The nanobody covers a mostly helical surface of a MADF domain-containing protein from Acanthoscelides obtectus, where exposed glutamates lie beside nonpolar methionine, proline and tryptophan side chains. All structures and binding outcomes described here are computed, and none has been measured.

Target sequence: MSTENLIELVEMHPSIWNKSCEQYKDRYEKEKAWIEIARRIFQDWDTLGKKERNKKLDALKKKWKNINDSLRKYLDTRSGDAAKKRNMYTLRP

Starting nanobody: QVQLQESGGGLVQAGGSLRLSCAVSGIDFSSATMYWYRQAPGKQRELVAIITKSGRTKYADSAKGRFTISRDNTKNTVYLQMDNLKPEDTAVYYCNARRLLLGYWGQGTQVTVSS

Modelled complex:
């Protein structure tokens, strides 16, 4: 499973990461998103038992957290680069 | 620095069509995932459509079969073709970009569909 493929799949599910999305605070929508991602990544998903599915979900979520942490660390070492500066209209009430 | 500028909104009769555009500058557009959201009066902002850098698309149920998201990386522009418009599609439509965990929003364009 490639890091780039996981990133792209997560980007298709804003409920996981977009605080401006209505579904972001909905635990059910977040879990559905992770199951859909897992089904796309693990071809044997539908044959797995419940414990094995949970292990794979936990592994995916951990991998995403590690990717996320690495990218944030990378961005932070750029010492507040102008690239973090952006159009603030994205945070409308 | 980073700018997302929506255009193409307006007033249209039910059953009509509009094409929204969002021009993006200040980021590497070809590596960004692009989104359209909308917000009707008194409602929360909702997802309409997604297009990834590889061209994968996803639509909200309300948009399936009527709306088409596309992108032109040579023009740094994402589009939303909206067909068979209904009064319930009336909203401010927002362009959104995501690259390297950073998200950017446009100011929105008003779409009004009269019956």
């Amino acid at each position: 499973m490639s890091t780039e493929n996981l990133i792209e799949l997560v980007e298709m599910h804003p409920s996981i990461w977009n605080k401006s999305c209505e579904q972001y605070k909905d635990r059910y929508e977040k879990e559905k998103a992770w199951i859909e991602i897992a089904r796309r990544i693990f071809q044997d998903w539908d044959t797995l038992g419940k414990k094995e599915r949970n292990k794979k979900l936990d592994a995916l979520k951990k991998k995403w957290k590690n990717i996320n942490d690495s990218l944030r660390k990378y961005l932070d070492t750029r010492s507040g680069d102008a690239a973090k500066k952006r159009n603030m209209y994205t945070l409308r009430p | 620095q980073v700018q997302l500028q929506e255009s193409g909104g307006g007033l249209v009769q039910a059953g009509g069509s509009l094409r929204l555009s969002c021009a993006v500058s200040g980021i590497d557009f070809s590596s960004a995932t692009m989104y359209w959201y909308r917000q009707a009066p008194g409602k929360q902002r909702e997802l309409v459509a997604i297009i990834t850098k590889s061209g994968r698309t996803k639509y909200a149920d309300s948009a399936k079969g009527r709306f088409t998201i596309s992108r032109d990386n040579t023009k740094n522009t994402v589009y939303l073709q909206m067909d068979n418009l209904k009064p319930e599609d009336t909203a401010v439509y927002y362009c959104n970009a995501r690259r390297l965990l950073l998200g950017y929003w446009g100011q929105g364009t008003q779409v009004t569909v009269s019956s």

Residues are numbered sequentially along each chain. Every mutation is in the binder, and each trial is built on and compared with the reference, the best design so far.

Following Lys58→Asn + Leu101→Thr, the complex shows impaired predicted binding. In the reference, Lys58 in CDR2 hydrogen-bonds to target His13 and the Met12 backbone, while Leu101 in CDR3 rests against target Leu71. The mutant cannot be placed reliably, perhaps because the shorter side chains sacrifice reach and nonpolar surface.

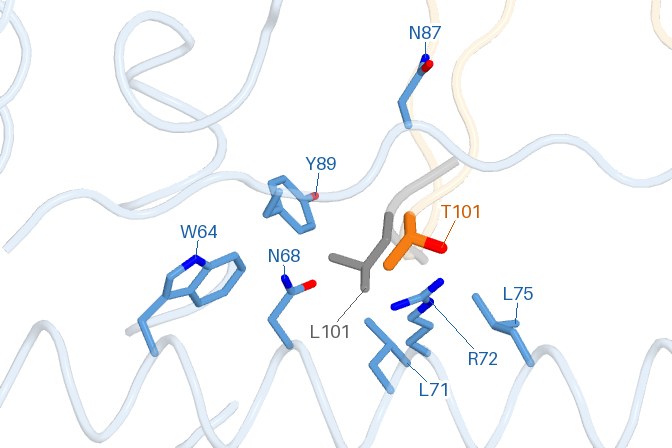
Leu101→Thr is shown with the old side chain gray, the new one orange, and target residues including Trp64, Leu71 and Tyr89 blue. Throughout, dashed lines are the polar contacts of just the one model drawn; only those that persist from model to model count as bonds in the text.

Under Thr52→Phe + Ser54→Asp, the interface is predicted to become much weaker. Both original CDR2 hydroxyls hydrogen-bond to target Glu8, and Thr52 also touches target Met12. No dependable model results; phenylalanine lacks the hydroxyl, and aspartate may repel the glutamate.

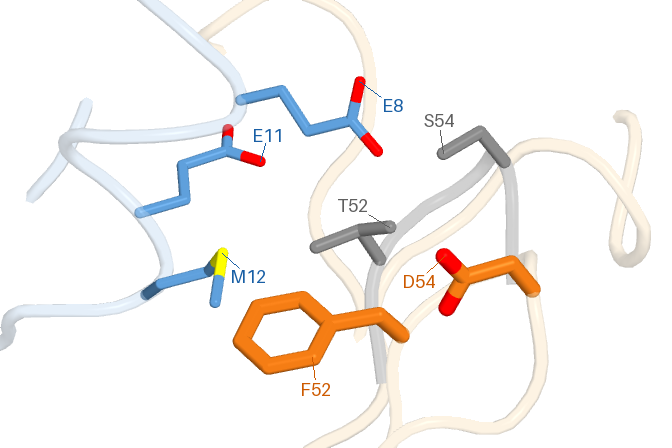
Thr52→Phe + Ser54→Asp is shown with target Glu8, Glu11 and Met12.

With Tyr35→Trp + Ser54→Pro present, the binder's hold is expected to loosen sharply. Tyr35 in CDR1 bonds to the target's Glu11 backbone and lies against its Pro14 and Trp17. The mutant's placement is uncertain, but both this hydroxyl and the one Ser54 offers target Glu8 are gone.

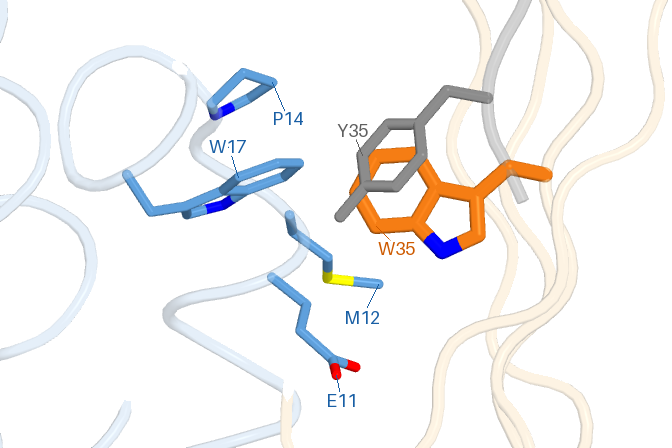
Tyr35→Trp is shown with target Glu11, Met12, Pro14 and Trp17.

Under Lys53→Arg + Arg98→Val, predicted affinity moves upward, and this design becomes the reference. Position 53 trades a salt bridge with target Glu4 for a glancing contact with Glu8, while Val98 in CDR3 keeps the packing against target Trp17. Binder Leu101 gains target Tyr89, although contacts with target Pro14, Asn18 and Glu22 lapse. Valine may suit the nonpolar ring better, but the contacts do not clearly explain the gain.

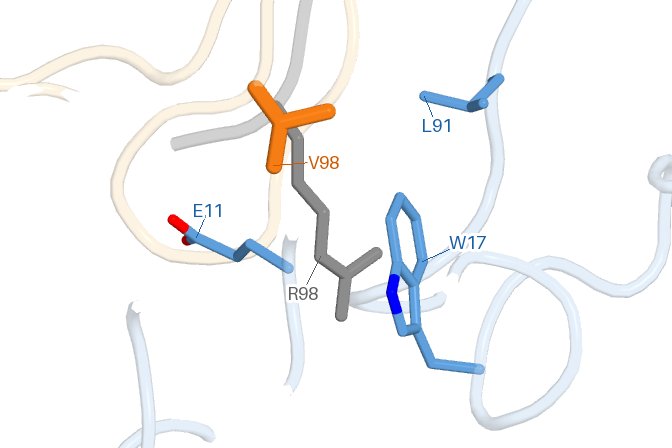
Arg98→Val is shown with target Glu11, Trp17 and Leu91.

Following Ile50→Gln + Thr52→Val, modelled binding is severely impaired. Ile50 in CDR2 covers target Met12 and Pro14, and Thr52 bonds to target Glu8. The mutant has no reliable binding mode, plausibly because it puts a polar group on a nonpolar patch and a methyl where the glutamate accepts a hydrogen bond.

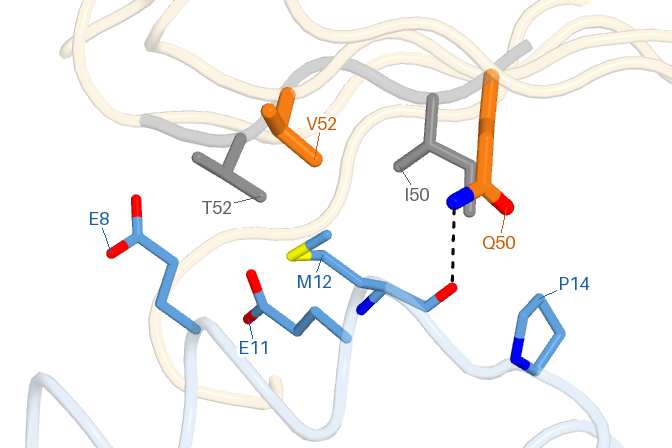
Ile50→Gln + Thr52→Val is shown with target Glu8, Met12 and Pro14.

Under Leu101→Phe + Tyr104→Trp, the computed interface becomes stronger, and both mutations are carried forward. Leucine touches target Trp64, Leu71 and Tyr89; phenylalanine settles among target Ile7, Val10, Glu11, Trp17 and Trp64 and forms a backbone hydrogen bond with Tyr89. Trp104 only grazes target Asn87 and Tyr89. Filling this largely nonpolar pocket is a likely reason, although neither mutation is tested alone.

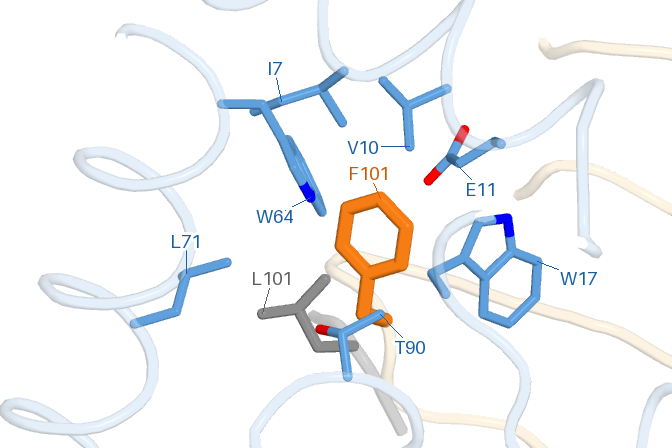
Leu101→Phe is shown with target Ile7, Val10, Glu11, Trp17 and Trp64.

Provided Ile50→Leu + Arg56→Gly is present, the binder's hold is predicted to loosen. Leucine retains the contact with target Met12. Glycine forfeits the arginine's salt bridge to target Glu8, hydrogen bond to Asn5 and packing against Leu9 and Met12, which may outweigh any relief of repulsion from target Arg40.

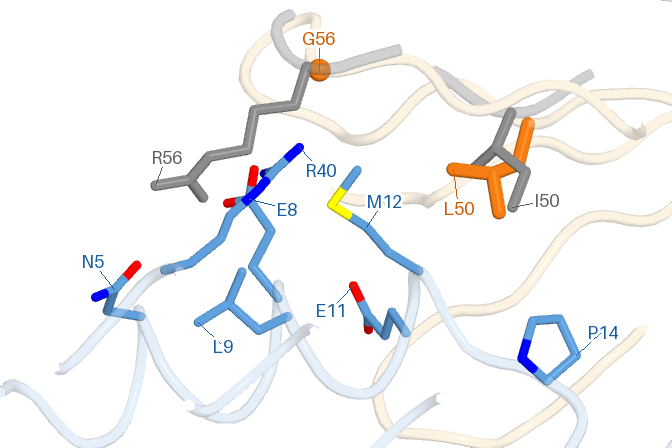
Ile50→Leu + Arg56→Gly is shown with target Asn5, Glu8, Met12 and Arg40.

Under Thr52→Gln + Arg56→His, computed affinity moves downward. Gln52 bonds to target Glu11 and the Glu8 backbone, but His56 merely brushes target Met12. The salt bridge to target Glu8 disappears, as do the bonds from binder Ser54, suggesting that this carboxylate is left poorly partnered.

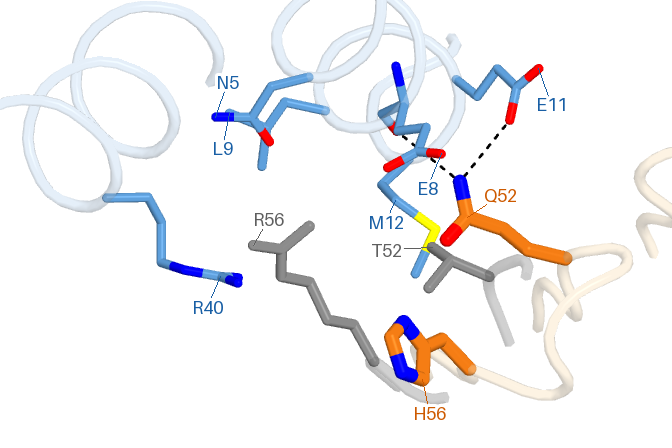
Thr52→Gln + Arg56→His is shown with target Glu8, Glu11 and Met12.

Following Phe101→Trp + Leu102→Tyr, the complex shows poorer predicted binding. Trp101 keeps target Trp64 but leaves the rest of the pocket for Ile67, Asn68 and Leu71, while position 102 shifts from target Met88 to Leu75. The new contacts apparently do not compensate.

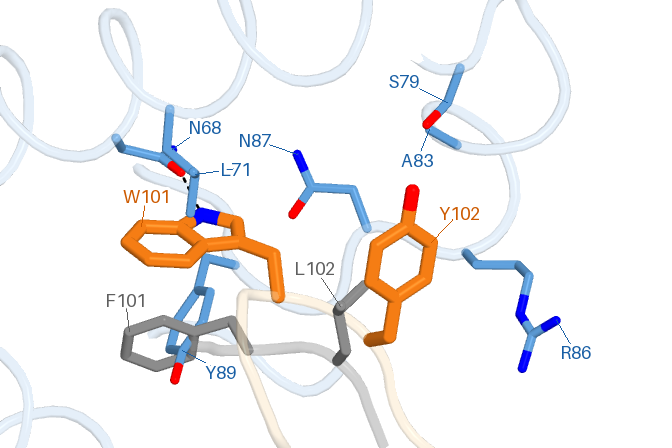
Phe101→Trp + Leu102→Tyr is shown with target Asn68, Leu71 and Tyr89.

Under Phe101→Tyr + Leu102→Met, the interface is expected to become far weaker. Tyr101 lies only against target Leu71, and Met102 skims target Arg86, Asn87 and Met88. The added hydroxyl may be costly to bury where phenylalanine sits.

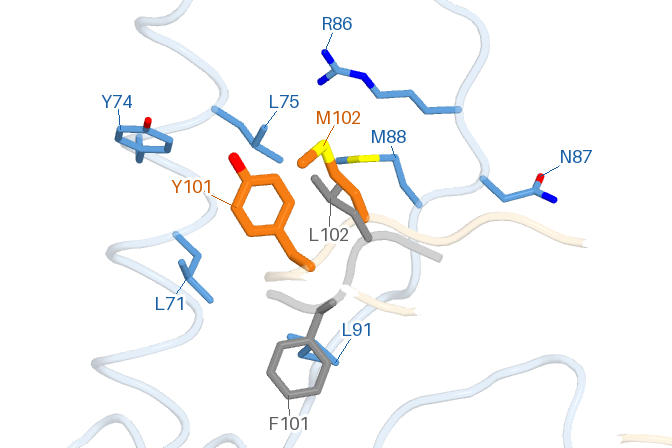
Phe101→Tyr + Leu102→Met is shown with target Leu71, Arg86, Asn87 and Met88.

With Leu100→Phe + Phe101→Ile present, the modelled hold loosens. The Phe100 backbone bonds to target Glu11, but Ile101 moves out of the pocket toward target Asn68, Leu71, Arg72 and Leu75. Binder Arg56 also loses its salt bridge to target Glu8, so the cost may extend to CDR2.

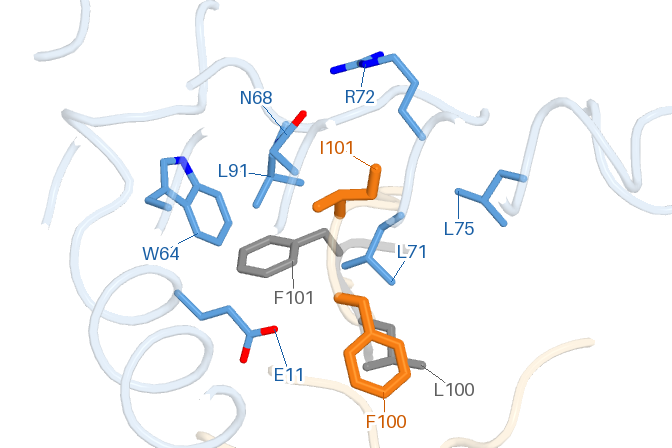
Leu100→Phe + Phe101→Ile is shown with target Glu11, Asn68, Leu71 and Leu75.

Under Thr33→Tyr + Asn96→Met, predicted affinity falls steeply. Thr33 in CDR1 hydrogen-bonds to target Glu11, and Asn96 in CDR3 to target Tyr89. The mutant yields no trustworthy complex, possibly because bulkier side chains cannot reproduce these short polar contacts.

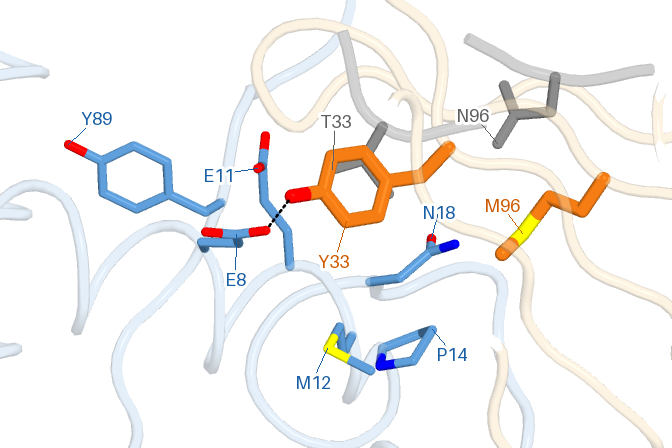
Thr33→Tyr + Asn96→Met is shown with target Glu11, Asn18 and Tyr89.

Following Tyr35→Phe + Phe101→Trp, computed binding is impaired. Phe35 meets target Pro14 and Trp17 but has no hydroxyl for the Glu11 backbone. Trp101 stays partly in the pocket, losing target Ile7, Val10 and the backbone bond to Tyr89. Either change could be responsible.

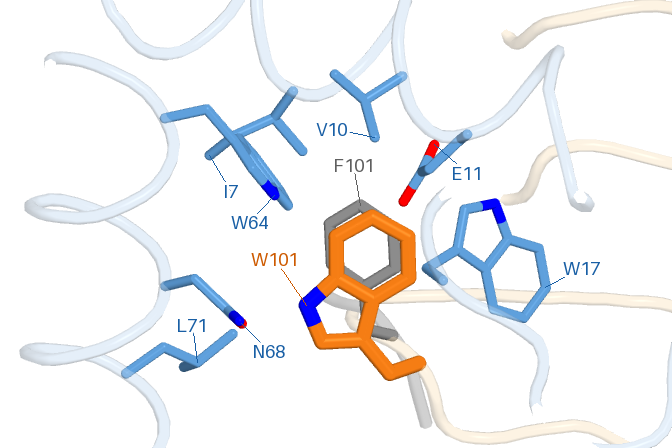
Phe101→Trp is shown with target Ile7, Val10, Trp17 and Trp64.

Under Arg53→Ser + Phe101→Trp, the predicted interface becomes weaker. Serine gives up the salt bridge that Arg53 makes with target Glu4 in this reference. Trp101 preserves most pocket contacts but again misses target Ile7. Its recurring association with poorer outcomes suggests an inferior fit, although it always has a partner mutation.

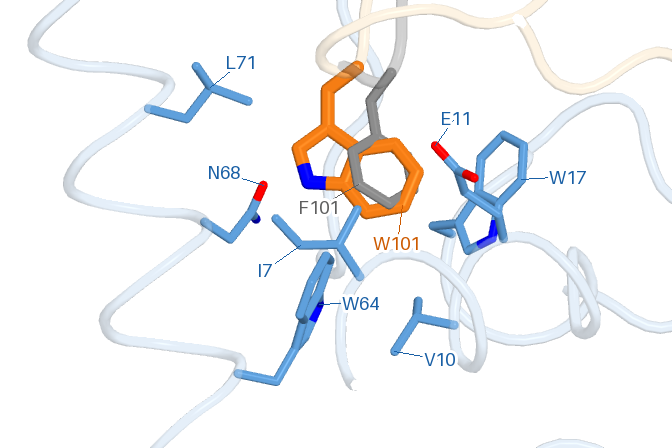
Phe101→Trp is shown with target Ile7, Glu11, Trp17, Trp64 and Leu71.

Provided Phe101→Tyr + Gly103→Ser is present, the hold is expected to loosen greatly. Tyrosine again sits outside the pocket, against target Leu71, Leu75 and Tyr89, consistent with a poorly tolerated hydroxyl. Ser103 touches target Met88 but lacks the glycine's backbone bond to target Asn87.

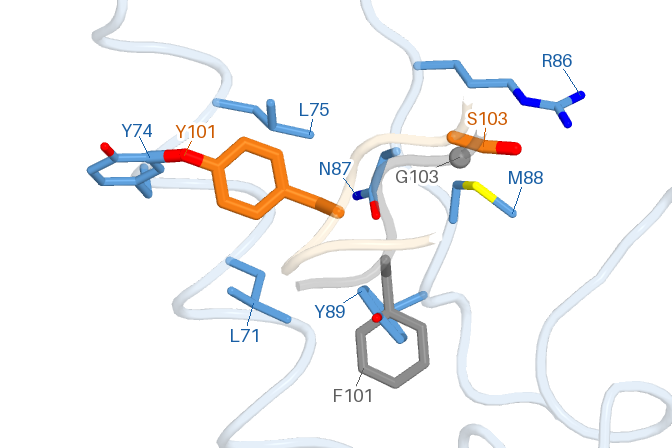
Phe101→Tyr + Gly103→Ser is shown with target Leu71, Leu75, Met88 and Tyr89.

Under Ser54→Lys + Gly103→Gln, modelled affinity moves upward, making this the reference. Gln103 exchanges the backbone bond to target Asn87 for a hydrogen bond to Asn18 and packing against Leu91. Lys54 loses the serine's bonds and only grazes target Glu4 and Glu8, while binder Arg53 gains a salt bridge to target Glu11. Both the glutamine's reach and added positive charge near the glutamates may contribute.

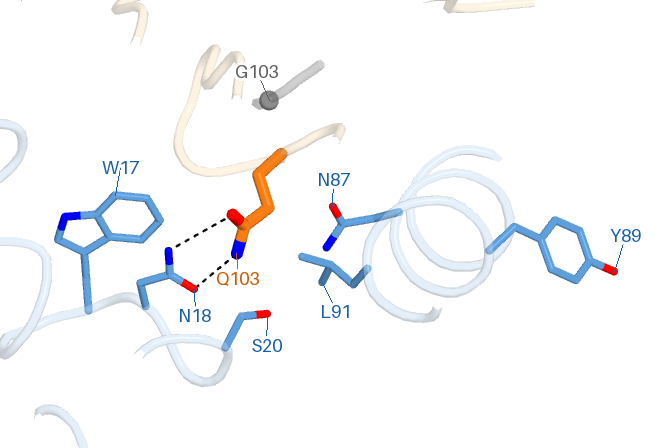
Gly103→Gln is shown with target Trp17, Asn18, Asn87 and Leu91.

Following Thr33→Arg + Gln103→Ser, predicted binding is greatly impaired. The mutations replace side chains that hydrogen-bond to target Glu11 and Asn18, and the binder's position becomes uncertain. Arginine may be too large despite its complementary charge, and serine too short.

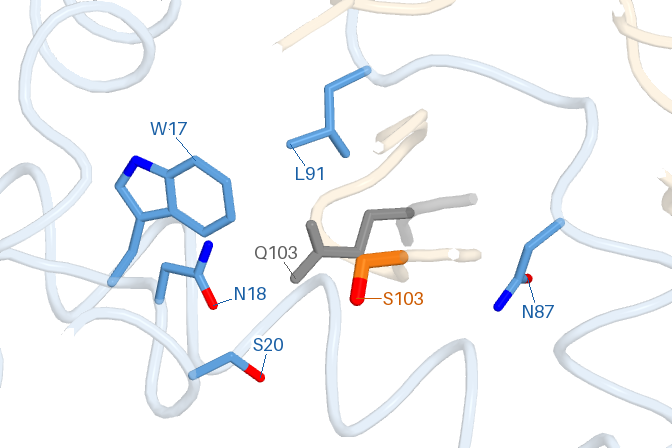
Gln103→Ser is shown with target Trp17, Asn18 and Leu91.

Under Phe101→Gly + Leu102→His, the modelled interface becomes weaker. Gly101 makes only marginal contact with target Leu71, whereas His102 stays against target Leu75 as leucine does. The emptied pocket is therefore the likelier cause.

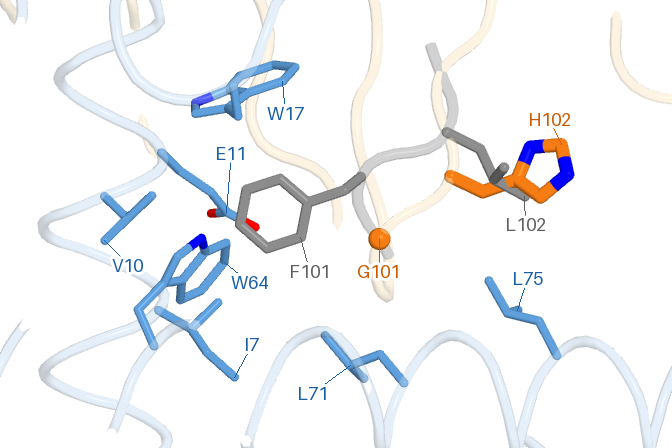
Phe101→Gly + Leu102→His is shown with target Trp17, Trp64, Leu71 and Leu75.

The best design carries Lys53→Arg + Ser54→Lys + Arg98→Val + Leu101→Phe + Gly103→Gln + Tyr104→Trp. It has a confidently modelled interface and is predicted to bind far better than the starting nanobody.

Its sequence: QVQLQESGGGLVQAGGSLRLSCAVSGIDFSSATMYWYRQAPGKQRELVAIITRKGRTKYADSAKGRFTISRDNTKNTVYLQMDNLKPEDTAVYYCNAVRLFLQWWGQGTQVTVSS

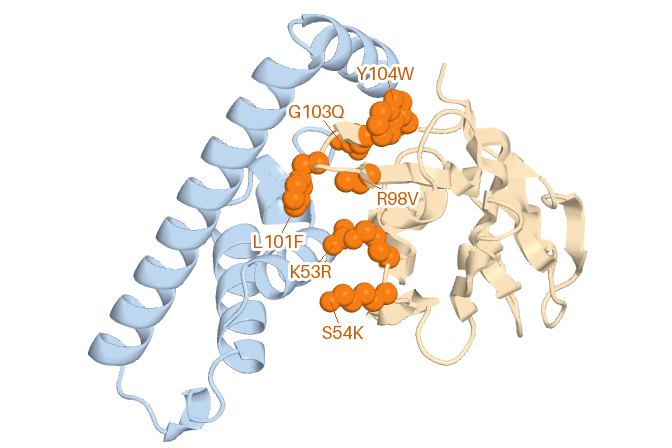
The whole complex is shown with the target pale blue, the binder pale orange, and side chains that differ from the start as orange spheres.

The predictions favor a binder that fills the target's nonpolar pocket and partners its glutamates, although paired mutations leave individual preferences inferred. In CDR3, they favor Phe101 among target Ile7, Val10, Trp17, Trp64 and Leu71. Nonpolar residues at 98, 100 and 102 cover target Trp17, Leu71 and Leu75, and Gln103 reaches target Asn18 and Leu91.

In CDR1 and CDR2, the favored design directs the hydroxyls of Thr33, Tyr35 and Thr52 toward target Glu11 and Glu8, and places Ile50 on target Met12. Basic residues at 53, 56 and 58 pair with target Glu11, Glu8 and Glu36, while the hydroxyl at 54 is dispensable. The predictions disfavor designs with tyrosine, tryptophan or smaller side chains at 101, bulky residues at 33, a replacement for Thr52, or less positive charge along CDR2.